Biochemist: A lysine in one of the target's loops sits among acidic side chains of our antibody Fv. The target is a DUF5678 domain-containing protein from Protostomia: MPKAFDLPARRDEFLNYAKNHPDTLWVKKNNEHRGIKIQSVKTIDLSDKNSFIQEYLSHPFLIDNR

The starting Fv, with heavy (HC) and light (LC) chains each numbered sequentially, is: VH: QVQLQQSGPDVVRPGVSVKISCKGSGYNITYVQIHWVKQSHAKSLEWIGVILDPINFLKYNQKFKGKAAITVDKSSSTAYLELARLTSEDSAIYYCASEGPNTAMEYWGQGTSVTVSS VL: DIVLTQSPATLSVTPGDSVSLSCRASQTVDNDLHWYQQKSHESPRLLIKYAKTLESGIPSRFSGSGSGTDFTLSINSVETEDFGMYFCQQDFDYPYTFGAGTKLELK

Here is the predicted structure of the unmutated complex.
Amino acid sequence: MPKAFDLPARRDEFLNYAKNHPDTLWVKKNNEHRGIKIQSVKTIDLSDKNSFIQEYLSHPFLIDNR
Amino acid sequence: QVQLQQSGPDVVRPGVSVKISCKGSGYNITYVQIHWVKQSHAKSLEWIGVILDPINFLKYNQKFKGKAAITVDKSSSTAYLELARLTSEDSAIYYCASEGPNTAMEYWGQGTSVTVSS
Amino acid sequence: DIVLTQSPATLSVTPGDSVSLSCRASQTVDNDLHWYQQKSHESPRLLIKYAKTLESGIPSRFSGSGSGTDFTLSINSVETEDFGMYFCQQDFDYPYTFGAGTKLELK
């Protein structure tokens, strides 16, 4: 099952896991009004209340030149 | 490197449906968010909805519920937009656009013109 | 729905002029505001993401600023290939919405 973390409650647990998996992508879900995003750990805003991040196991890019 | 190729233009009668395809190359686009956008000849852009298939996420603009159906075929790297019960108000150019990680709608198809003639 | 109001509707300029295009949101969208260019008979092209971040491959004469409700796209020294429509778009809340666009045209 994909790893998942309720934020902000499990923020430190998430950061510990992500430290060892720097290339892992995450789906961030806020309340049902906000748009979902696929993000890397370095771009995720971890301060949002009532948010949820889930490990995104699909690999959409072979090589991206950016 | 990523390219989105849409199906060709359609001229159809009122009341029928049309299904527009959007095939990705460079990677399998069914693994990212695929958006559909309508552009009428008044140059306005309207967001129809988005699919992120690997997590079973599908969201429509309420304006297009009952009109639009978004699906994907993972094996062919293709997304589809089906428009039902067409009227003249549905005549427009329809775009697919992909949103990868950490970005916005960065890759767009060339657009598909749909013309509903009486 | 979040309404994005772009102004002016049309800018007539000579190449080499510098211009600013405005986008104002009816409520805060934080920095979830993106800019697209659409040339005649082409699909939209992403220029600026998250208000200020230049998309890869976009010339540095383009820049974005603002947050919350007031956003600006700036073009320093307009070139002939820059003429066309410019749209802002928010993905803060569903449904995602676009502004009506600003047309940049040759004077």

Structural biologist: That is target Lys37, which forms salt bridges with HC Glu99 and LC Asp91. Every structure and outcome here is computed, not measured.

Biochemist: What about HC N102L + LC Y94H?

Structural biologist: HC Asn102 hydrogen-bonds to target Ile38, Ser40 and Thr43; LC Tyr94 lies along target His33 to Ile36. Predicted affinity decreases. The mutant cannot be placed reliably, though leucine necessarily gives up asparagine's side-chain hydrogen bonds.

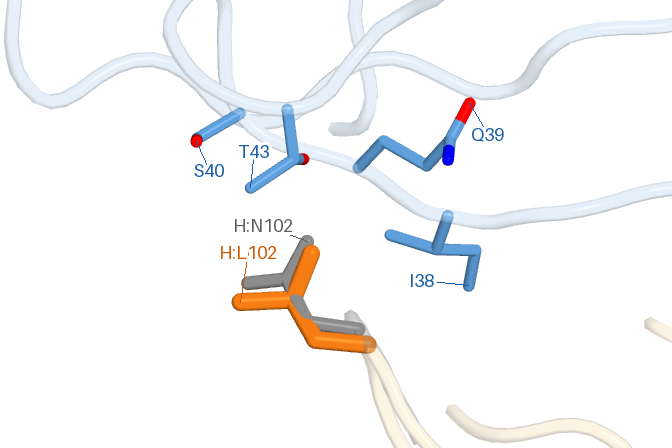
HC N102L by target Ile38, Gln39, Ser40 and Thr43, with the old side chain gray, the new orange and the target blue. Dashes in these pictures mark polar contacts in a single prediction; some don't hold up in repeat predictions, and the text doesn't count them.

Biochemist: And HC T103I + LC D32S?

Structural biologist: HC Thr103 grazes target Lys37, and LC Asp32 grazes target Arg34. The pair is predicted to be damaging. No dependable pose emerges, and such faint contacts don't explain the loss.

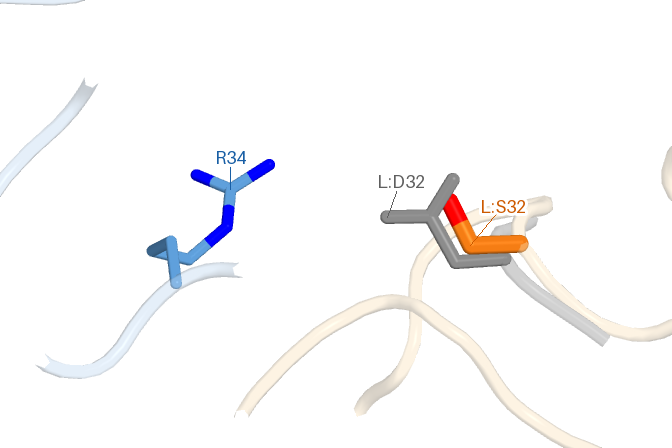
LC D32S, overlaid on the earlier pose, near target Arg34.

Biochemist: Suppose HC N102L comes with HC Y27I?

Structural biologist: Alongside Asn102's hydrogen bonds, this involves HC Tyr27, which rests on target Pro60 and Phe61. It is inferior by the score, with an uncertain pose. Both Leu102 mutants lose ground, hinting that this spot suits a polar residue, but neither isolates it.

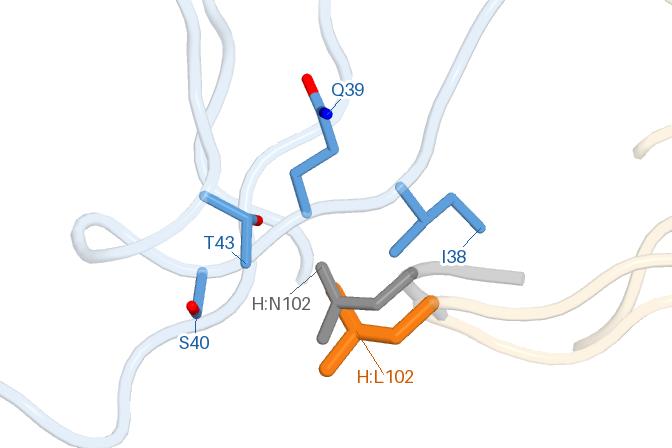
HC N102L beside target Ile38, Gln39, Ser40 and Thr43.

Biochemist: How does HC L52V + LC Y94W fare?

Structural biologist: HC Leu52 touches target Ile36, Ile38 and Tyr56, while LC Tyr94 hydrogen-bonds to the target backbone at His33 and Ile36. The result is a predicted loss. Without a trustworthy pose, I can only suggest that valine falls short or tryptophan crowds the loop.

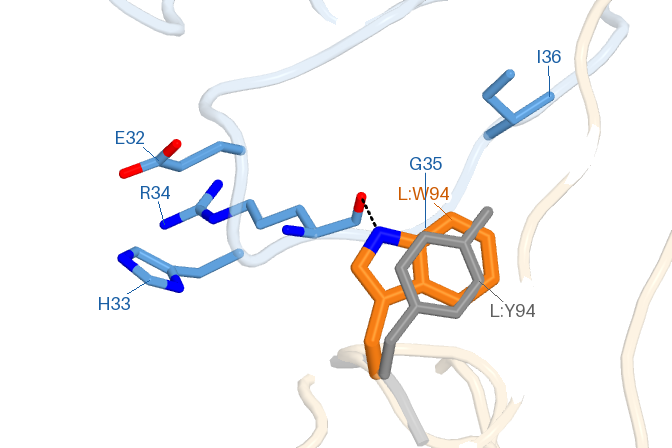
LC Y94W along target Glu32 to Ile36.

Biochemist: What of HC Y27I + LC F92N?

Structural biologist: HC Tyr27 covers target Pro60 and Phe61; LC Phe92 leans on target Arg34 and makes backbone hydrogen bonds there and at Gly35. This is predicted to destabilize the complex. The pose is unresolved, and losing either ring could be responsible.

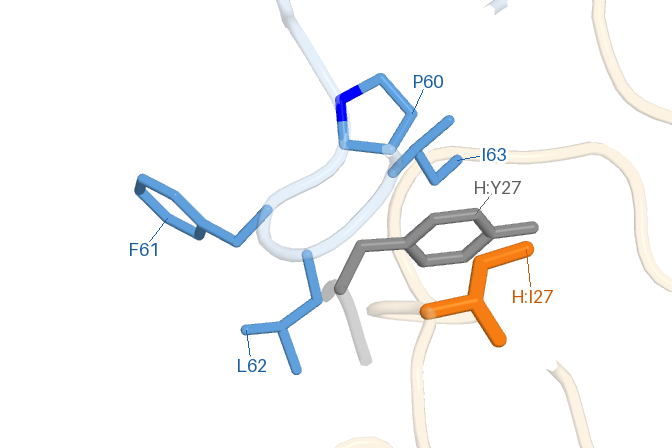
HC Y27I near target Pro60 to Ile63.

Biochemist: And HC Y107D alone?

Structural biologist: HC Tyr107 has no stable target contact. The substitution is predicted to be tolerated. Aspartate makes none either, and the starting design remains the current lead.

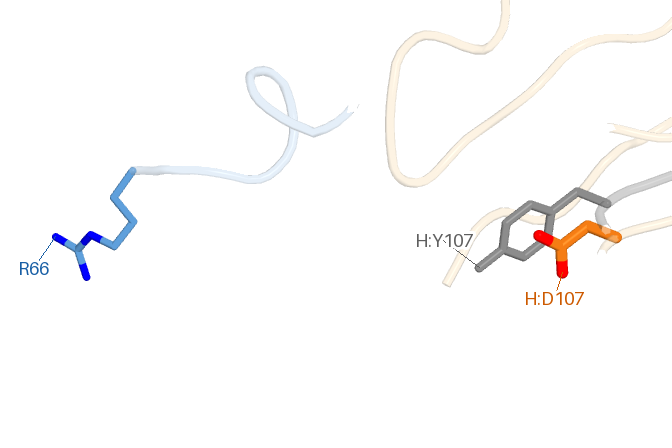
HC Y107D with target Arg66.

Biochemist: What happens with LC D93Y?

Structural biologist: LC Asp93 lies against target His33. Predicted affinity increases greatly, and this becomes the current lead. Tyrosine touches both His33 and Arg34, plausibly offering them a broad aromatic face. Elsewhere, LC Asp32 gains a salt bridge to target Lys37 and HC Lys59 bonds to target Glu32's backbone, although Ile36 loses some packing. The benefit may therefore come from the whole interface settling.

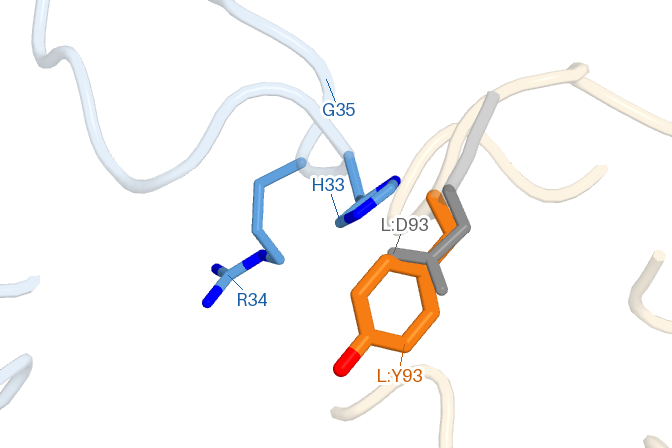
LC D93Y beside target His33, Arg34 and Gly35.

Biochemist: Then HC F57I + LC Y93D?

Structural biologist: HC Phe57 contacts target Ile36, and LC Tyr93 spans target His33 and Arg34. The predicted loss is large. No reliable pose remains to show which missing ring matters more.

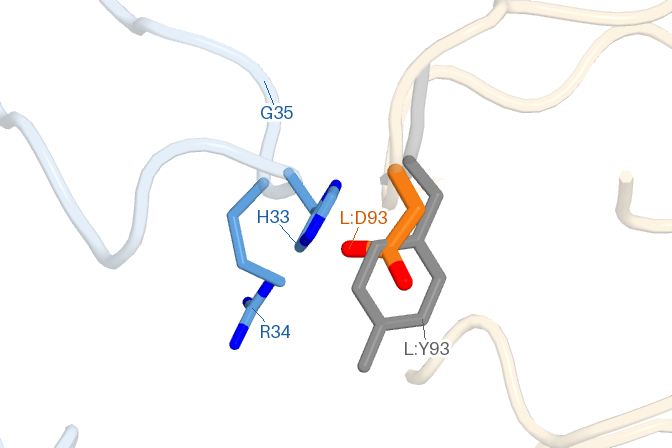
LC Y93D near target His33, Arg34 and Gly35.

Biochemist: What about HC N102D + HC E106D?

Structural biologist: Asn102 bonds to target Ile38, Ser40 and Thr43; Glu106 has no lasting target contact. Together they are predicted to be advantageous, and both enter the current lead. Asp102 keeps those bonds and fits against Ser40, while Asp106 stays clear of the target. Some HC packing on target Tyr56, Pro60 and Phe61 goes. A carboxylate may accept hydrogen bonds better here, but neither substitution is isolated.

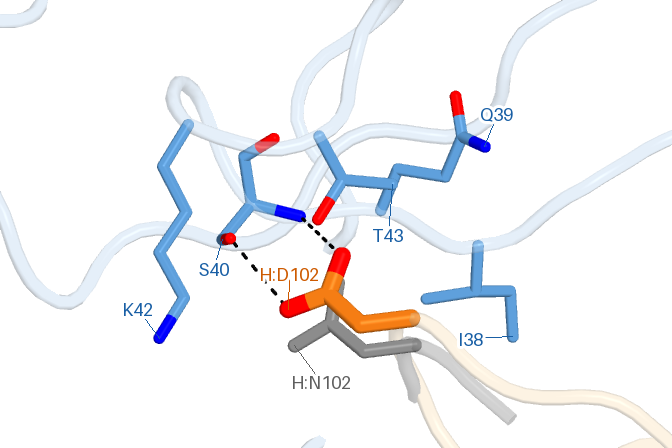
HC N102D among target Ile38, Gln39, Ser40, Lys42 and Thr43.

Biochemist: How about LC F92I + LC Y94F?

Structural biologist: Phe92 lies against target Arg34, and Tyr94 reaches target Ile36's backbone with a hydrogen bond. Predicted affinity decreases. Ile92 preserves its position's contacts, but Phe94, lacking the hydroxyl, drops that bond, which LC Tyr96 takes over. Target Lys37 also loses its salt bridge to LC Asp32 and a backbone bond from LC Asp91. That rearrangement may be the cost.

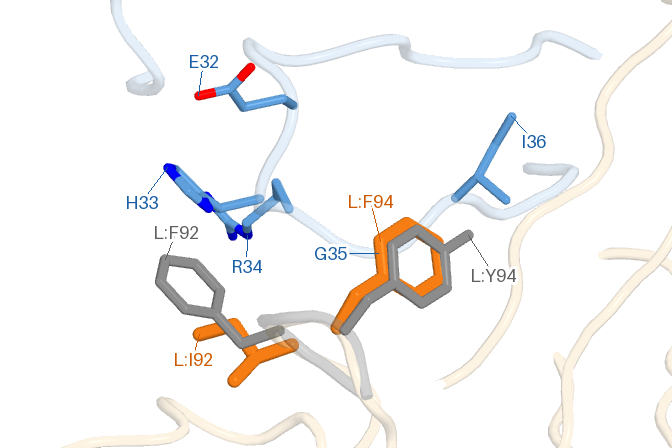
LC F92I + LC Y94F along target Glu32 to Ile36.

Biochemist: And HC E99Q + LC D30R?

Structural biologist: HC Glu99 now only brushes target Ile36 and Lys37, while LC Asp30 sits near the like-charged target Asp45. The mutant is superior by the score and becomes the current lead. Gln99 remains marginal. Arg30 forms salt bridges with target Asp45 and Asp48 and hydrogen-bonds to Ser47, despite approaching the positive Arg34. Turning repulsion into attraction probably helps, though the two substitutions aren't separated.

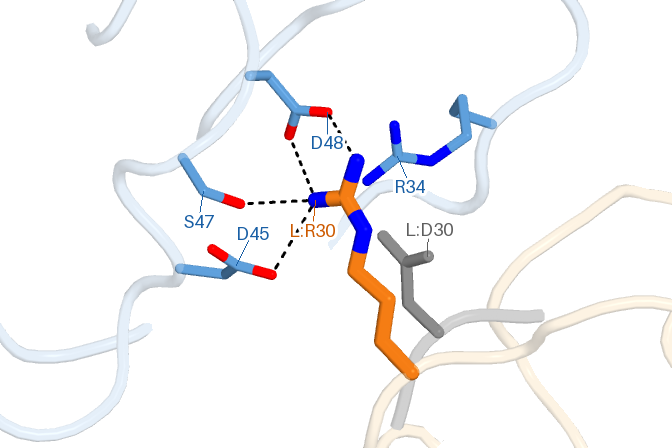
LC D30R near target Arg34, Asp45, Ser47 and Asp48.

Biochemist: What does HC G26S do?

Structural biologist: HC Gly26 makes no consistent target contact. Predicted affinity is essentially unchanged. Serine doesn't engage the target either, and isn't retained.

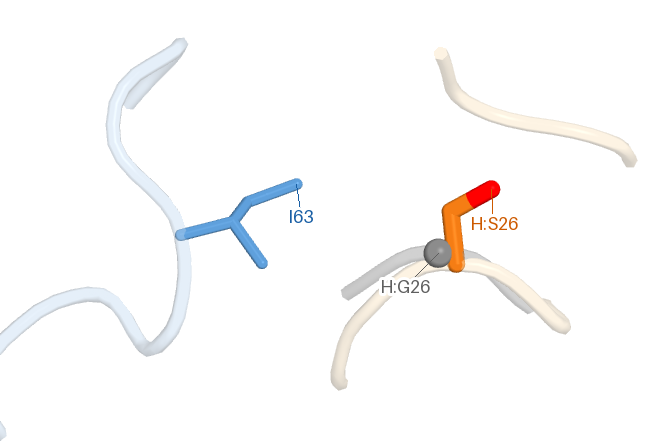
HC G26S with target Ile63.

Biochemist: And HC S98Y?

Structural biologist: HC Ser98 also lacks a steady target partner. The substitution is neutral by the score and isn't kept. Tyrosine finds no partner, and HC contacts around target Tyr56 mostly just reshuffle.

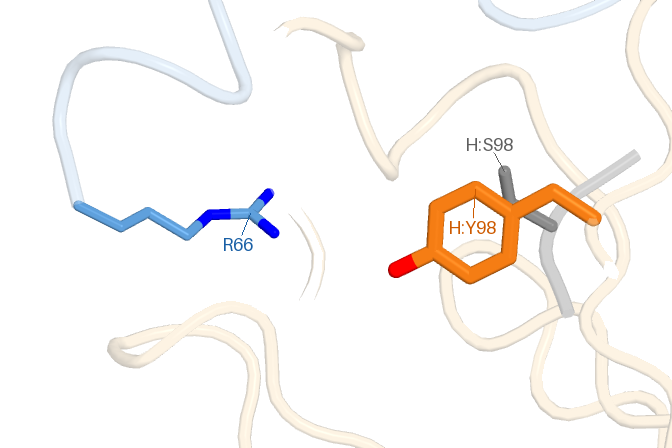
HC S98Y with target Arg66.

Biochemist: What about LC Y93D by itself?

Structural biologist: Tyr93 rests on target His33 and Arg34. The reversal is predicted to be tolerated, though the current lead keeps tyrosine. Aspartate touches His33 and now forms a salt bridge with Arg34, which may compensate. Tyrosine's earlier advantage thus seems to depend on the surrounding sequence. This also casts suspicion on HC F57I in the earlier pair, but the background differs.

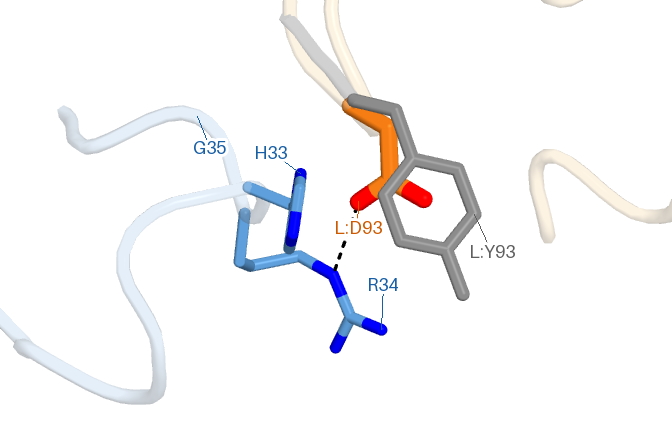
LC Y93D beside target His33, Arg34 and Gly35.

Biochemist: How does HC L52W + LC Y50L compare?

Structural biologist: HC Leu52 touches target Ile38 and Tyr56; LC Tyr50 hydrogen-bonds to target Gln39 and contacts Thr43. Predicted affinity holds level, so neither is adopted. Trp52 adds target Val27, Ile36 and a hydrogen bond to Tyr56. However, Leu50 loses the Gln39 bond, and HC Pro54 and Ile55 leave Tyr56. Gains and losses may cancel.

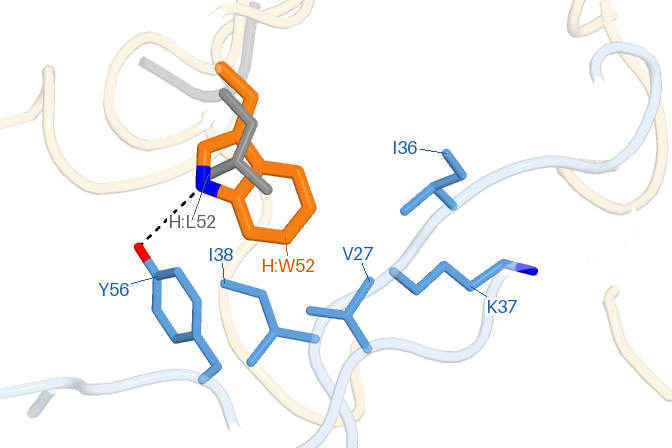
HC L52W by target Val27, Ile36, Lys37, Ile38 and Tyr56.

Biochemist: And HC Y27R?

Structural biologist: HC Tyr27 now merely skims target Phe61, Leu62 and Ile63. There is no clear predicted gain or loss, and the current lead stands. Arginine makes no stable contact, suggesting this edge contributes little by now.

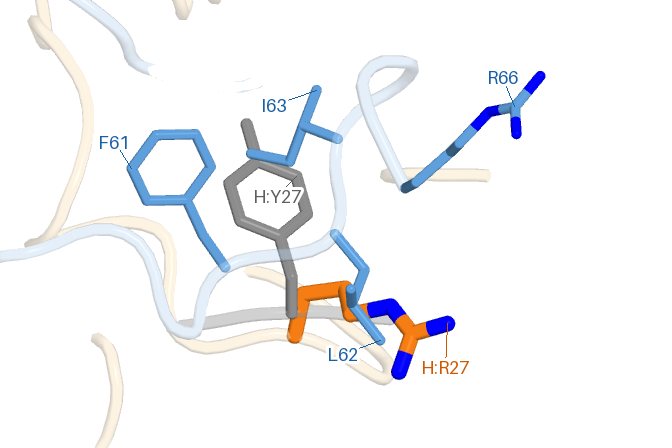
HC Y27R near target Phe61, Leu62, Ile63 and Arg66.

Biochemist: Which design is best overall?

Structural biologist: It carries HC E99Q + HC N102D + HC E106D + LC D30R + LC D93Y, a large predicted gain over the start, with a moderately confident interface: VH: QVQLQQSGPDVVRPGVSVKISCKGSGYNITYVQIHWVKQSHAKSLEWIGVILDPINFLKYNQKFKGKAAITVDKSSSTAYLELARLTSEDSAIYYCASQGPDTAMDYWGQGTSVTVSS VL: DIVLTQSPATLSVTPGDSVSLSCRASQTVRNDLHWYQQKSHESPRLLIKYAKTLESGIPSRFSGSGSGTDFTLSINSVETEDFGMYFCQQDFYYPYTFGAGTKLELK

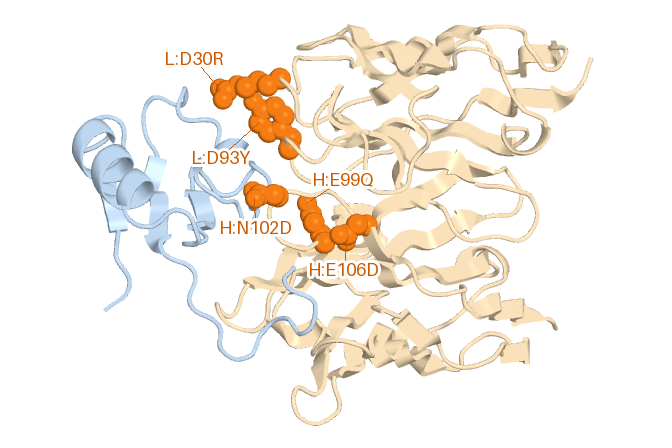
The whole final complex, target pale blue and binder pale orange, with changed side chains as orange spheres.

Biochemist: So what does this target want from a binder?

Structural biologist: The predictions favor close backbone pairing along target His33 to Ser40, through LC Phe92, LC Tyr94 and HC Asp102. They favor a small hydrogen-bond acceptor at HC 102 for Ser40 and Thr43, and a hydroxyl-bearing ring at LC 94. Tyrosine at LC 93 suits His33 and Arg34, although aspartate does about as well in the final background.

Charges should be complementary: acids at LC 32 and 91 for target Lys37, and arginine at LC 30 for Asp45 and Asp48. Hydrophobic side chains at HC 52, 57 and 101 cover target Ile36, Ile38 and Tyr56.

The predictions argue against leucine at HC 102, an acid facing target Asp45, and replacing the rings at LC 92, LC 94 or HC 57, though each of those warnings rests on paired substitutions. Single substitutions away from the interface bring no predicted benefit.